# Shaping a minibinder for a Flavobacteriaceae inorganic diphosphatase

A leucine sits among lysines on a short strand near the C-terminus of our target, an inorganic diphosphatase from Flavobacteriaceae. A 78-residue minibinder is modelled against this strand and the neighbouring helix and loops. Every structure and binding effect here comes from computation, and none from laboratory measurement.

Target sequence: MAIRILYMLLIASLLTNCTSKNDVYNTPTFSKEGTLHCVIEIPGGTNKKIEFNPETHSFVVDQRDGKDRIISFLPYPANYGFIPSTLSDSSQGGDGDALDILLISESTPTGSIIEAIPIAMLKLFDNGAYDYKIICVPKDPKKRIIKATTYKSFSEEYMHAKNMIESWFLHYDIGGDILLSKGWGDEEEALKEITKSLVLKNKK

Starting binder: NGEDFEITYEDIKELAKEVAKELKFEMTDEELEDYLVDFAKNNHDLYAYPDEDITEEEYKEIIKESIRESLEKVIANQ

Structure prediction before any mutation:
């Protein structure tokens, strides 16, 4: 009996070893329950443009002209980051990076991995490349600060927050590129974009 | 079997085209996109990171068989 229990514990340990390391690079897009993962780069209220570097597996402040990239506008209005194991294909007009998200919740630390519900997509263009933003809320109802879990609710009940988010993205980067908005997609369009960006990979 | 690989949406789309051809089932580009979104939604466990030492070809075969099962249901409901 004891030997069999030990053997089962060893097997279970081997089967679960990778996700316990908080390894952002090896995080799949969906949990086993089918919930979207989001990686937080920039906590809400932050004015530094923190980005994940997949080569060094670290979060660093982006550089522009040899200096830390600091937002000289309103700080990030909510948590900003990316959907792990995604790539916006540059051959299809994407920017070559993971798909970007804004998570509407209380400020959440850099490097956090949060389960989320996509509720909208902001369709931005930067010099002819798509730079879409997936708007998400936490899967955990206790962490939600708005009650919307659909685009209909978001657009009707939180119209002013929606307009503020769009305006922030269009104007925050003083001295940077001029962004164009082609409006909003709903949660179904967001899911389509997520699906088209998926990259399934073996563990590293 | 220790080499890194990535299976993209375009790879999965090509696997779906292969299976559709084998089943003699035609889809427009829009119908294929809608199918693949629904497939990803209904098969999220395939998109949850494999836990074992698997080759790219073995993983593609698992995906292809899941597509076949899904498309056979689509065909049966016509």
């Amino acid at each position: 009996m004891a030997i069999r229990i030990l053997y089962m514990l060893l097997i279970a340990s081997l089967l679960t070893n990778c996700t316990s390391k908080n390894d952002v690079y090896n995080t799949p897009t969906f949990s086993k329950e089918g919930t979207l993962h989001c990686v937080i780069e920039i906590p809400g209220g932050t004015n530094k443009k923190i980005e994940f570097n997949p080569e060094t597996h670290s979060f660093v402040v982006d550089q522009r002209d040899g200096k830390d990239r600091i937002i000289s506008f309103l700080p990030y209005p909510a948590n900003y980051g990316f959907i792990p194991s995604t790539l916006s294909d540059s051959s299809q007009g994407g920017d070559g990076d993971a798909l970007d998200i804004l998570l509407i919740s209380e400020s959440t630390p850099t490097g956090s991995i949060i389960e989320a519900i996509p509720i909208a997509m902001l369709k931005l263009f930067d010099n002819g490349a798509y730079d879409y933003k997936i708007i998400c809320v936490p899967k955990d109802p206790k962490k939600r600060i708005i009650k919307a879990t659909t685009y209909k609710s978001f657009s009707e009940e939180y119209m002013h927050a929606k307009n503020m988010i769009e305006s922030w993205f269009l104007h925050y980067d003083i001295g940077g590129d001029i962004l164009l908005s082609k409006g909003w997609g709903d949660e179904e369009e967001a899911l389509k974009e997520i699906t088209k960006s998926l990259v399934l990979k073996n563990k590293k | 079997n220790g080499e890194d690989f990535e299976i993209t949406y375009e790879d999965i789309k090509e696997l779906a085209k292969e299976v559709a051809k084998e089943l003699k089932f035609e889809m427009t580009d829009e119908e294929l996109e809608d199918y693949l979104v629904d497939f990803a939604k209904n098969n999220h466990d395939l998109y949850a990171y494999p836990d074992e030492d698997i080759t790219e070809e073995e993983y593609k075969e698992i995906i292809k068989e899941s597509i076949r099962e899904s498309l056979e249901k689509v065909i049966a409901n016509q």

Each variant makes substitutions in the running best, initially the starting binder, and is compared with it.

## 1. L36R

Problem: What would you expect if L36R were applied to the binder?

Solution: Expect much weaker binding. L36, in the binder's second helix, only grazes target T195, and with arginine no reliable complex is modelled. A positive charge near target K192 and K196 may be unwelcome, or the fold may need the leucine. We discard the variant.

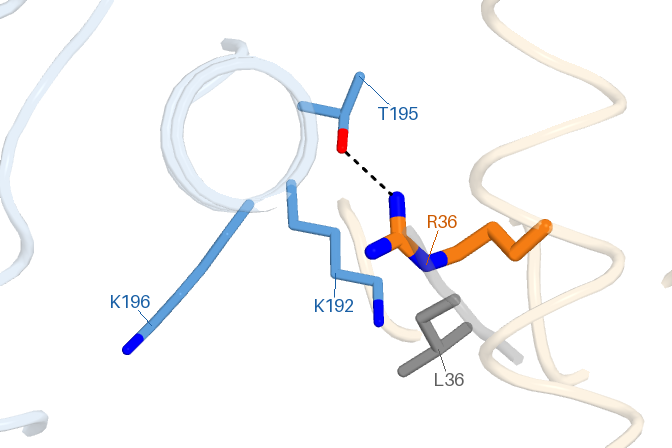
L36R beside target K192, T195 and K196, with the old side chain gray, the new one orange and target residues blue. Each close-up shows one of several predicted models, with close polar atoms joined by dashes; some don't hold up in repeat predictions, and the text doesn't count them.

## 2. E3Y and L36I

Problem: Is the E3Y, L36I variant predicted to improve on the running best?

Solution: No, it is a step backward. Binder loop residue E3 makes a backbone hydrogen bond to target N202, whereas tyrosine merely brushes that region. Isoleucine grazes target T195 just as leucine does. The lost bond may matter, but the substitutions cannot be separated, and neither is kept.

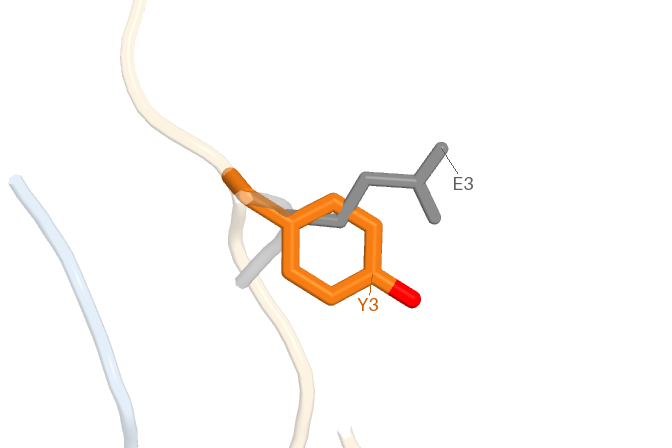
E3Y, with no target residue near enough to draw.

## 3. Y49F and Y59F

Problem: Predict the effect of Y49F with Y59F on complex formation.

Solution: It is predicted to be about unaffected. Binder position 49 trades target N26 and N202 for S85 and L200, while position 59, in the third helix, stays against target L200. Both hydroxyls seem dispensable, but the running best stands.

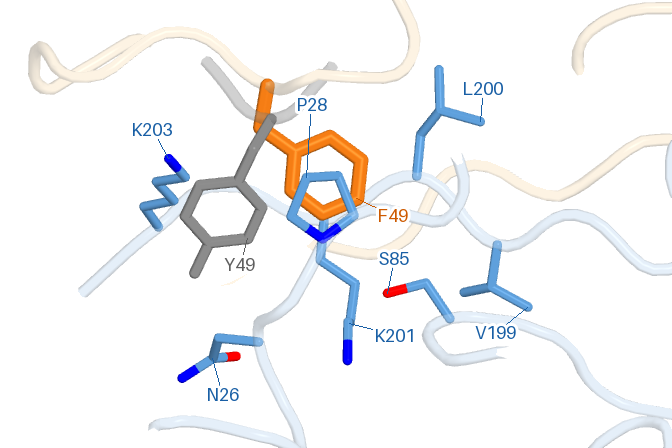
Y49F among target N26, P28, S85, L200, K201 and K203.

## 4. Y47M

Problem: Up, down or flat: predicted binding after Y47M?

Solution: Up. In the binder's second helix, Y47 lies against target F30, L198 and L200, while methionine keeps only L200. A flexible nonpolar chain may fit this arrangement more easily, though the contacts alone do not explain the gain. This becomes the running best.

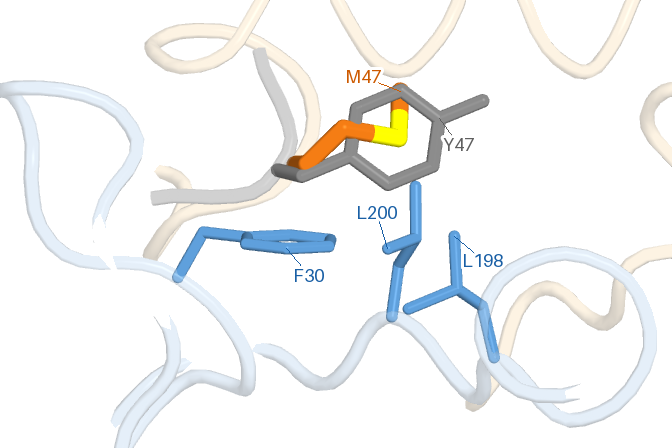
Y47M beside target F30, L198 and L200.

## 5. K41R

Problem: Does K41R do anything to predicted binding?

Solution: Not really. Binder K41 skims target L191, and arginine forms a salt bridge with target E188, while binder Y49 loses target P28. Exposed salt bridges often add little, since water competes for both charges. Lysine stays.

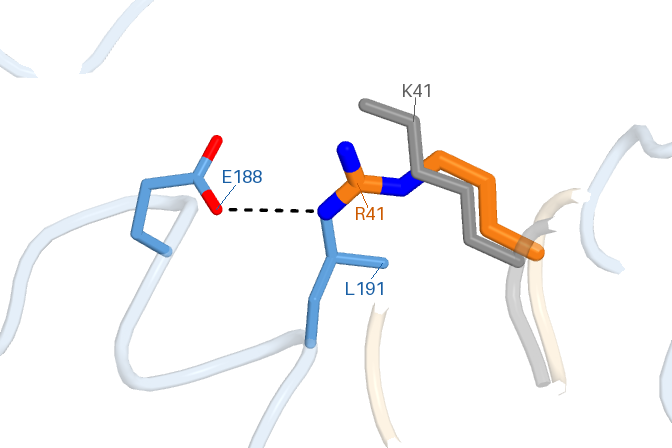
K41R near target E188 and L191.

## 6. D4E and I7V

Problem: What would you expect from D4E together with I7V?

Solution: Expect roughly unchanged binding. The longer acid in the binder's opening loop exchanges contact with target K204 for a salt bridge to K203. On the binder's strand, valine preserves the backbone pairing with target L200, as suits another β-branched residue. Neither is kept.

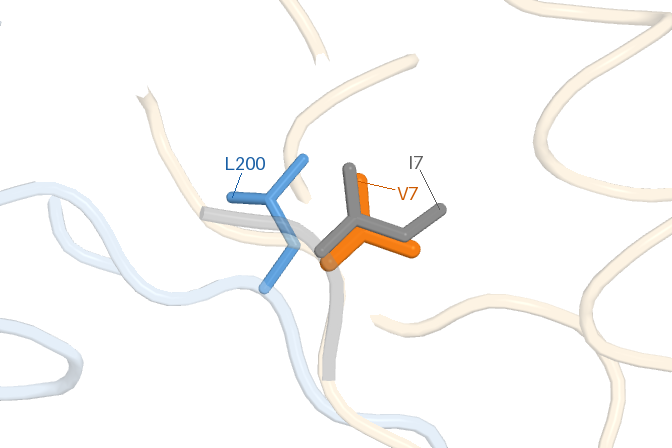
I7V next to target L200.

## 7. A48V

Problem: Is the A48V variant predicted to be an improvement?

Solution: No, it is roughly equal. Binder A48 rests on target P28, but the bulkier valine only brushes P28 and K203 as the binder repositions. Contacts gained and lost along the second helix may cancel out. Alanine stays.

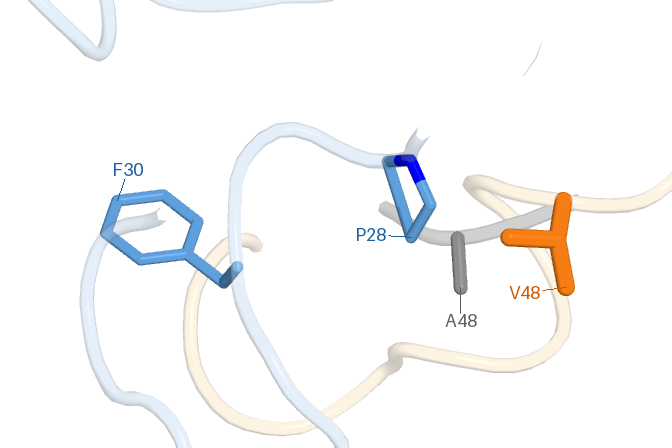
A48V near target P28 and F30.

## 8. H44A and P50L

Problem: Predict the effect of H44A with P50L on complex formation.

Solution: Complex formation is predicted to be favoured. The binder resettles, and position 44 leaves target E33 and G34 for F30. P50 touches target K201 and N202, whereas leucine meets L200 and N202 and makes backbone hydrogen bonds with K201 and K203.

Unlike proline, leucine has a backbone NH to donate, which may help, although neither substitution is tested alone. Both enter the running best.

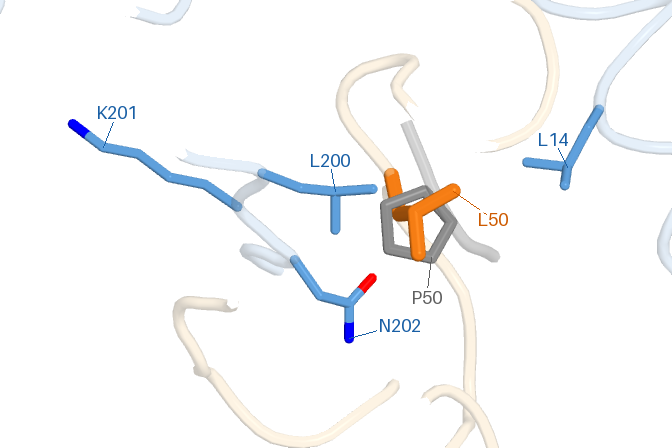
P50L near target L200, K201 and N202, with the old binder overlaid on the new pose.

## 9. M47Y

Problem: Up, down or flat: predicted binding after M47Y?

Solution: Flat. The restored tyrosine leans on target L198 instead of L200, one nonpolar contact replacing another. Methionine's earlier advantage apparently depends on its surroundings. The running best stands.

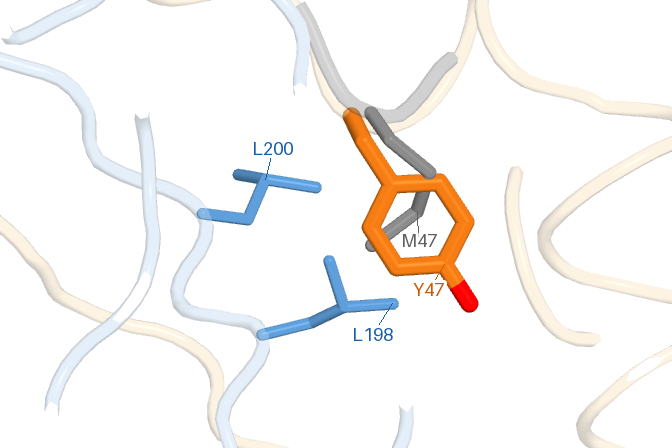
M47Y beside target L198 and L200.

## 10. M47Y and S66A

Problem: Does M47Y with S66A do anything to predicted binding?

Solution: Yes, it weakens it greatly. Tyrosine touches target L198 and L200, while position 66, in the binder's third helix, loses its faint contact with target Y7. Binder L50 also loses its backbone bonds to target K201 and K203.

Since M47Y alone is neutral, suspicion falls on S66A or the combination, though serine's slight contact hardly explains the drop. We discard both.

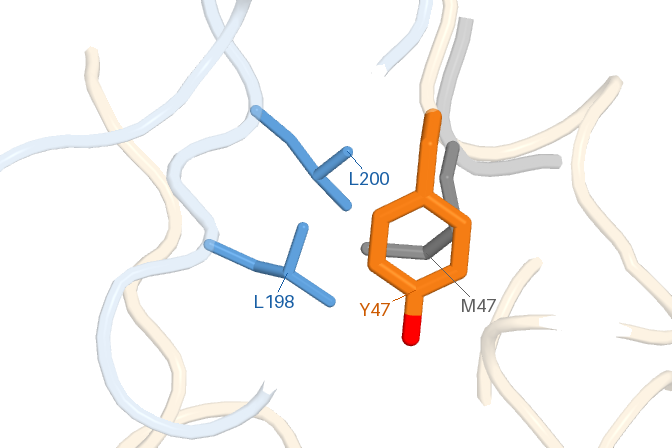
M47Y, from the variant with S66A, beside target L198 and L200.

## 11. N1G and M47Y

Problem: What would you expect from N1G together with M47Y?

Solution: Expect binding to stay about level. The binder's first residue has no lasting hold on the target in either form, and tyrosine again takes target L198 in place of L200. Neither is kept.

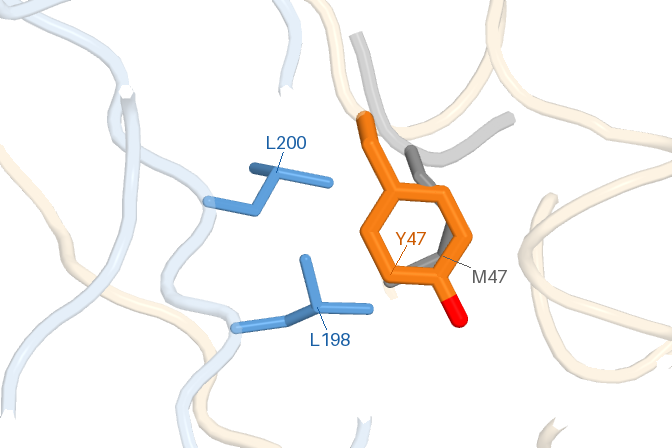
M47Y, from the variant with N1G, beside target L198 and L200.

## 12. I7M and V37S

Problem: Is the I7M, V37S variant predicted to be an improvement?

Solution: No, it is a long step backward. Methionine keeps the strand's backbone bond to target L200 but loses isoleucine's packing there. Binder V37 nestles against L191, K192 and T195 of the target helix, whereas small, polar serine reaches only L191. Either loss of nonpolar contact could be responsible, and we discard both.

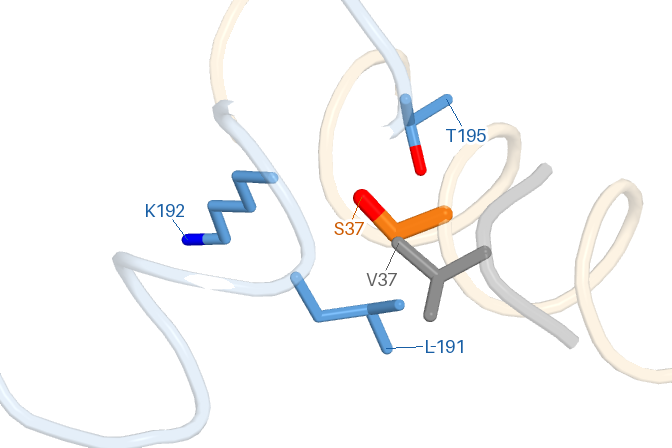
V37S facing target L191, K192 and T195.

## 13. K41R

Problem: Predict the effect of K41R on complex formation, now that A44 and L50 are present.

Solution: It is again predicted to change little. Binder K41 now lies against target F30 and G34. Arginine keeps F30 and hydrogen-bonds to the G34 backbone, so either long, basic side chain seems to serve. Lysine stays.

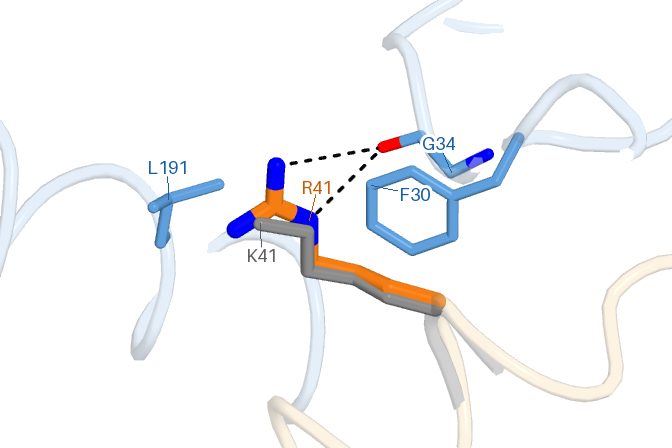
K41R near target F30, G34 and L191.

## 14. L50Y and E65L

Problem: Up, down or flat: predicted binding after L50Y with E65L?

Solution: Down. Tyrosine touches target K21 and K204, giving up leucine's packing on L200 and N202 and its backbone bonds. Binder position 65 stays clear of the target either way. The ring may fit poorly, although E65L could affect the fold. Neither is kept.

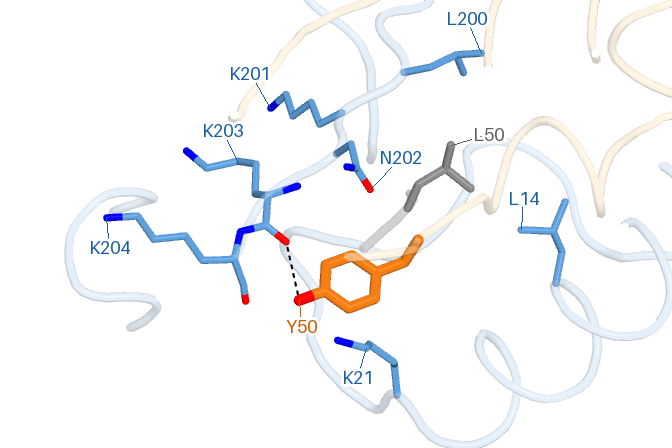
L50Y near target K21 and L200 through K204.

## 15. M47Y and E52M

Problem: Does M47Y with E52M do anything to predicted binding?

Solution: Yes, it strengthens it. The binder shifts, and tyrosine keeps methionine's contact with target L200, adds P28 and S85, and hydrogen-bonds to T29. Binder loop position 52 gives up a backbone bond to target N202 and makes no lasting contact.

Because M47Y alone is neutral, E52M appears to matter, perhaps by letting the ring settle where its hydroxyl has a partner. Both enter the running best.

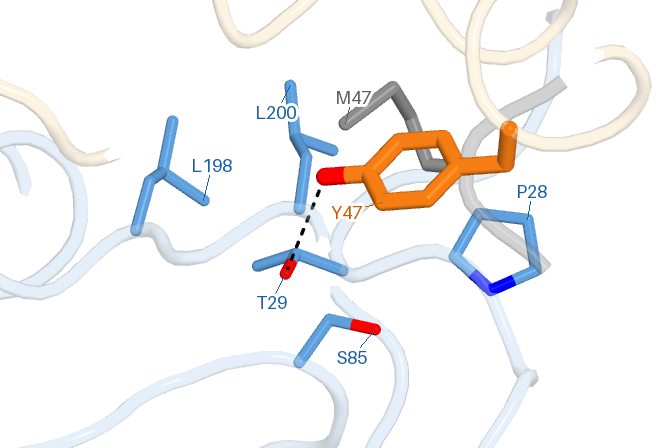
M47Y among target P28, T29, S85, L198 and L200.

## 16. D45P and Y59F

Problem: What would you expect from D45P together with Y59F?

Solution: Expect far weaker binding. Binder D45 forms a salt bridge with target K32, whereas proline only grazes target L15, and the binder moves. F59 still meets target L200.

Y59F is tolerated in variant 3, so proline is the likelier cause, since it removes a charge and tends to disrupt helices. We discard both.

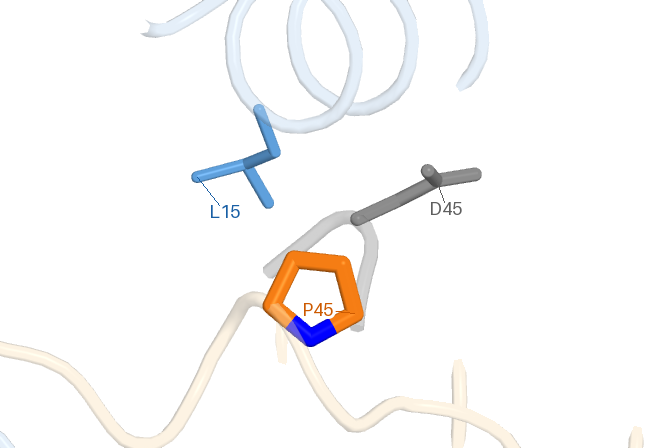
D45P near target L15, with the old binder overlaid on the new pose.

## 17. Y9Q and L50H

Problem: Is the Y9Q, L50H variant predicted to be an improvement?

Solution: No, it is much worse. In the binder's first helix, glutamine retains tyrosine's contacts with target T195, K196 and L198. Histidine keeps target L200 and backbone pairing but loses packing against K201 and N202, as the binder shifts. Both positions become more polar, which may suit them poorly, but the blame cannot be divided. Neither is kept.

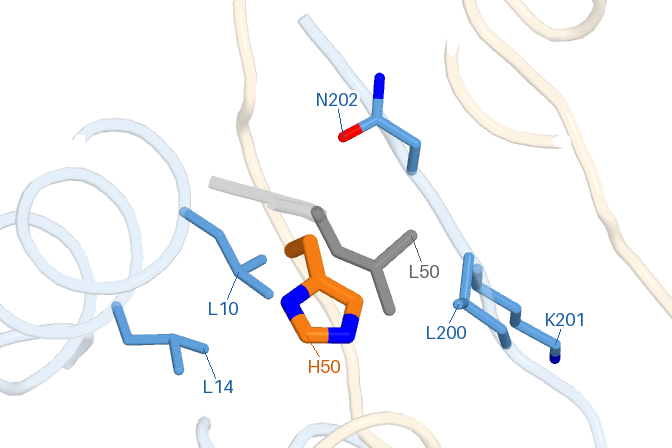
L50H near target L200, K201 and N202, with the old binder overlaid on the new pose.

## What the target wants

Variant 15 is the overall best, with a confidently modelled interface and much better predicted binding than the start. Position 47 has returned to tyrosine, leaving H44A, P50L and E52M as the net changes.

Final binder: NGEDFEITYEDIKELAKEVAKELKFEMTDEELEDYLVDFAKNNADLYAYLDMDITEEEYKEIIKESIRESLEKVIANQ

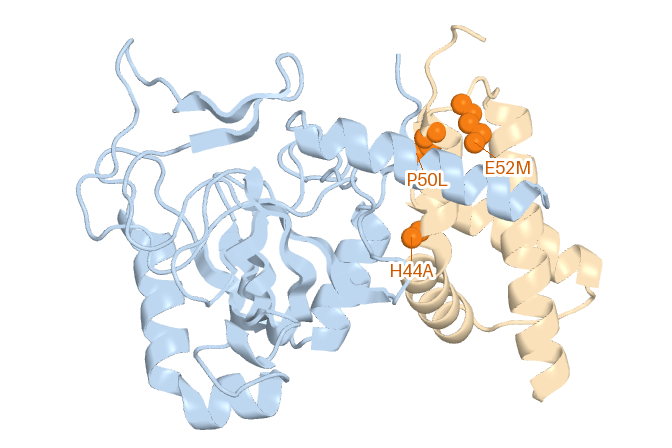
The final complex, with the target pale blue, the binder pale orange and side chains differing from the start as orange spheres.

The predictions favor backbone pairing along the target's C-terminal stretch: binder Y9 with L198, I7 with L200, F5 with N202 and L50 with K203. They also favor nonpolar cover for target L200, supplied by binder I7, Y47, L50 and Y59, and a valine at binder position 37 against the target helix.

Small A44, leucine at 50, and Y47 accompanied by M52 belong to the preferred combinations. Around them, binder acids D4, E33, D45 and D51 pair with target K204, K196, K32 and K203, respectively.

The predictions argue against arginine at binder position 36 and, less certainly because these come paired with other substitutions, proline at 45, serine at 37, rings at 50 and alanine at 66. An extra contact alone is no promise of gain, and a substitution is best judged afresh whenever its neighbours change.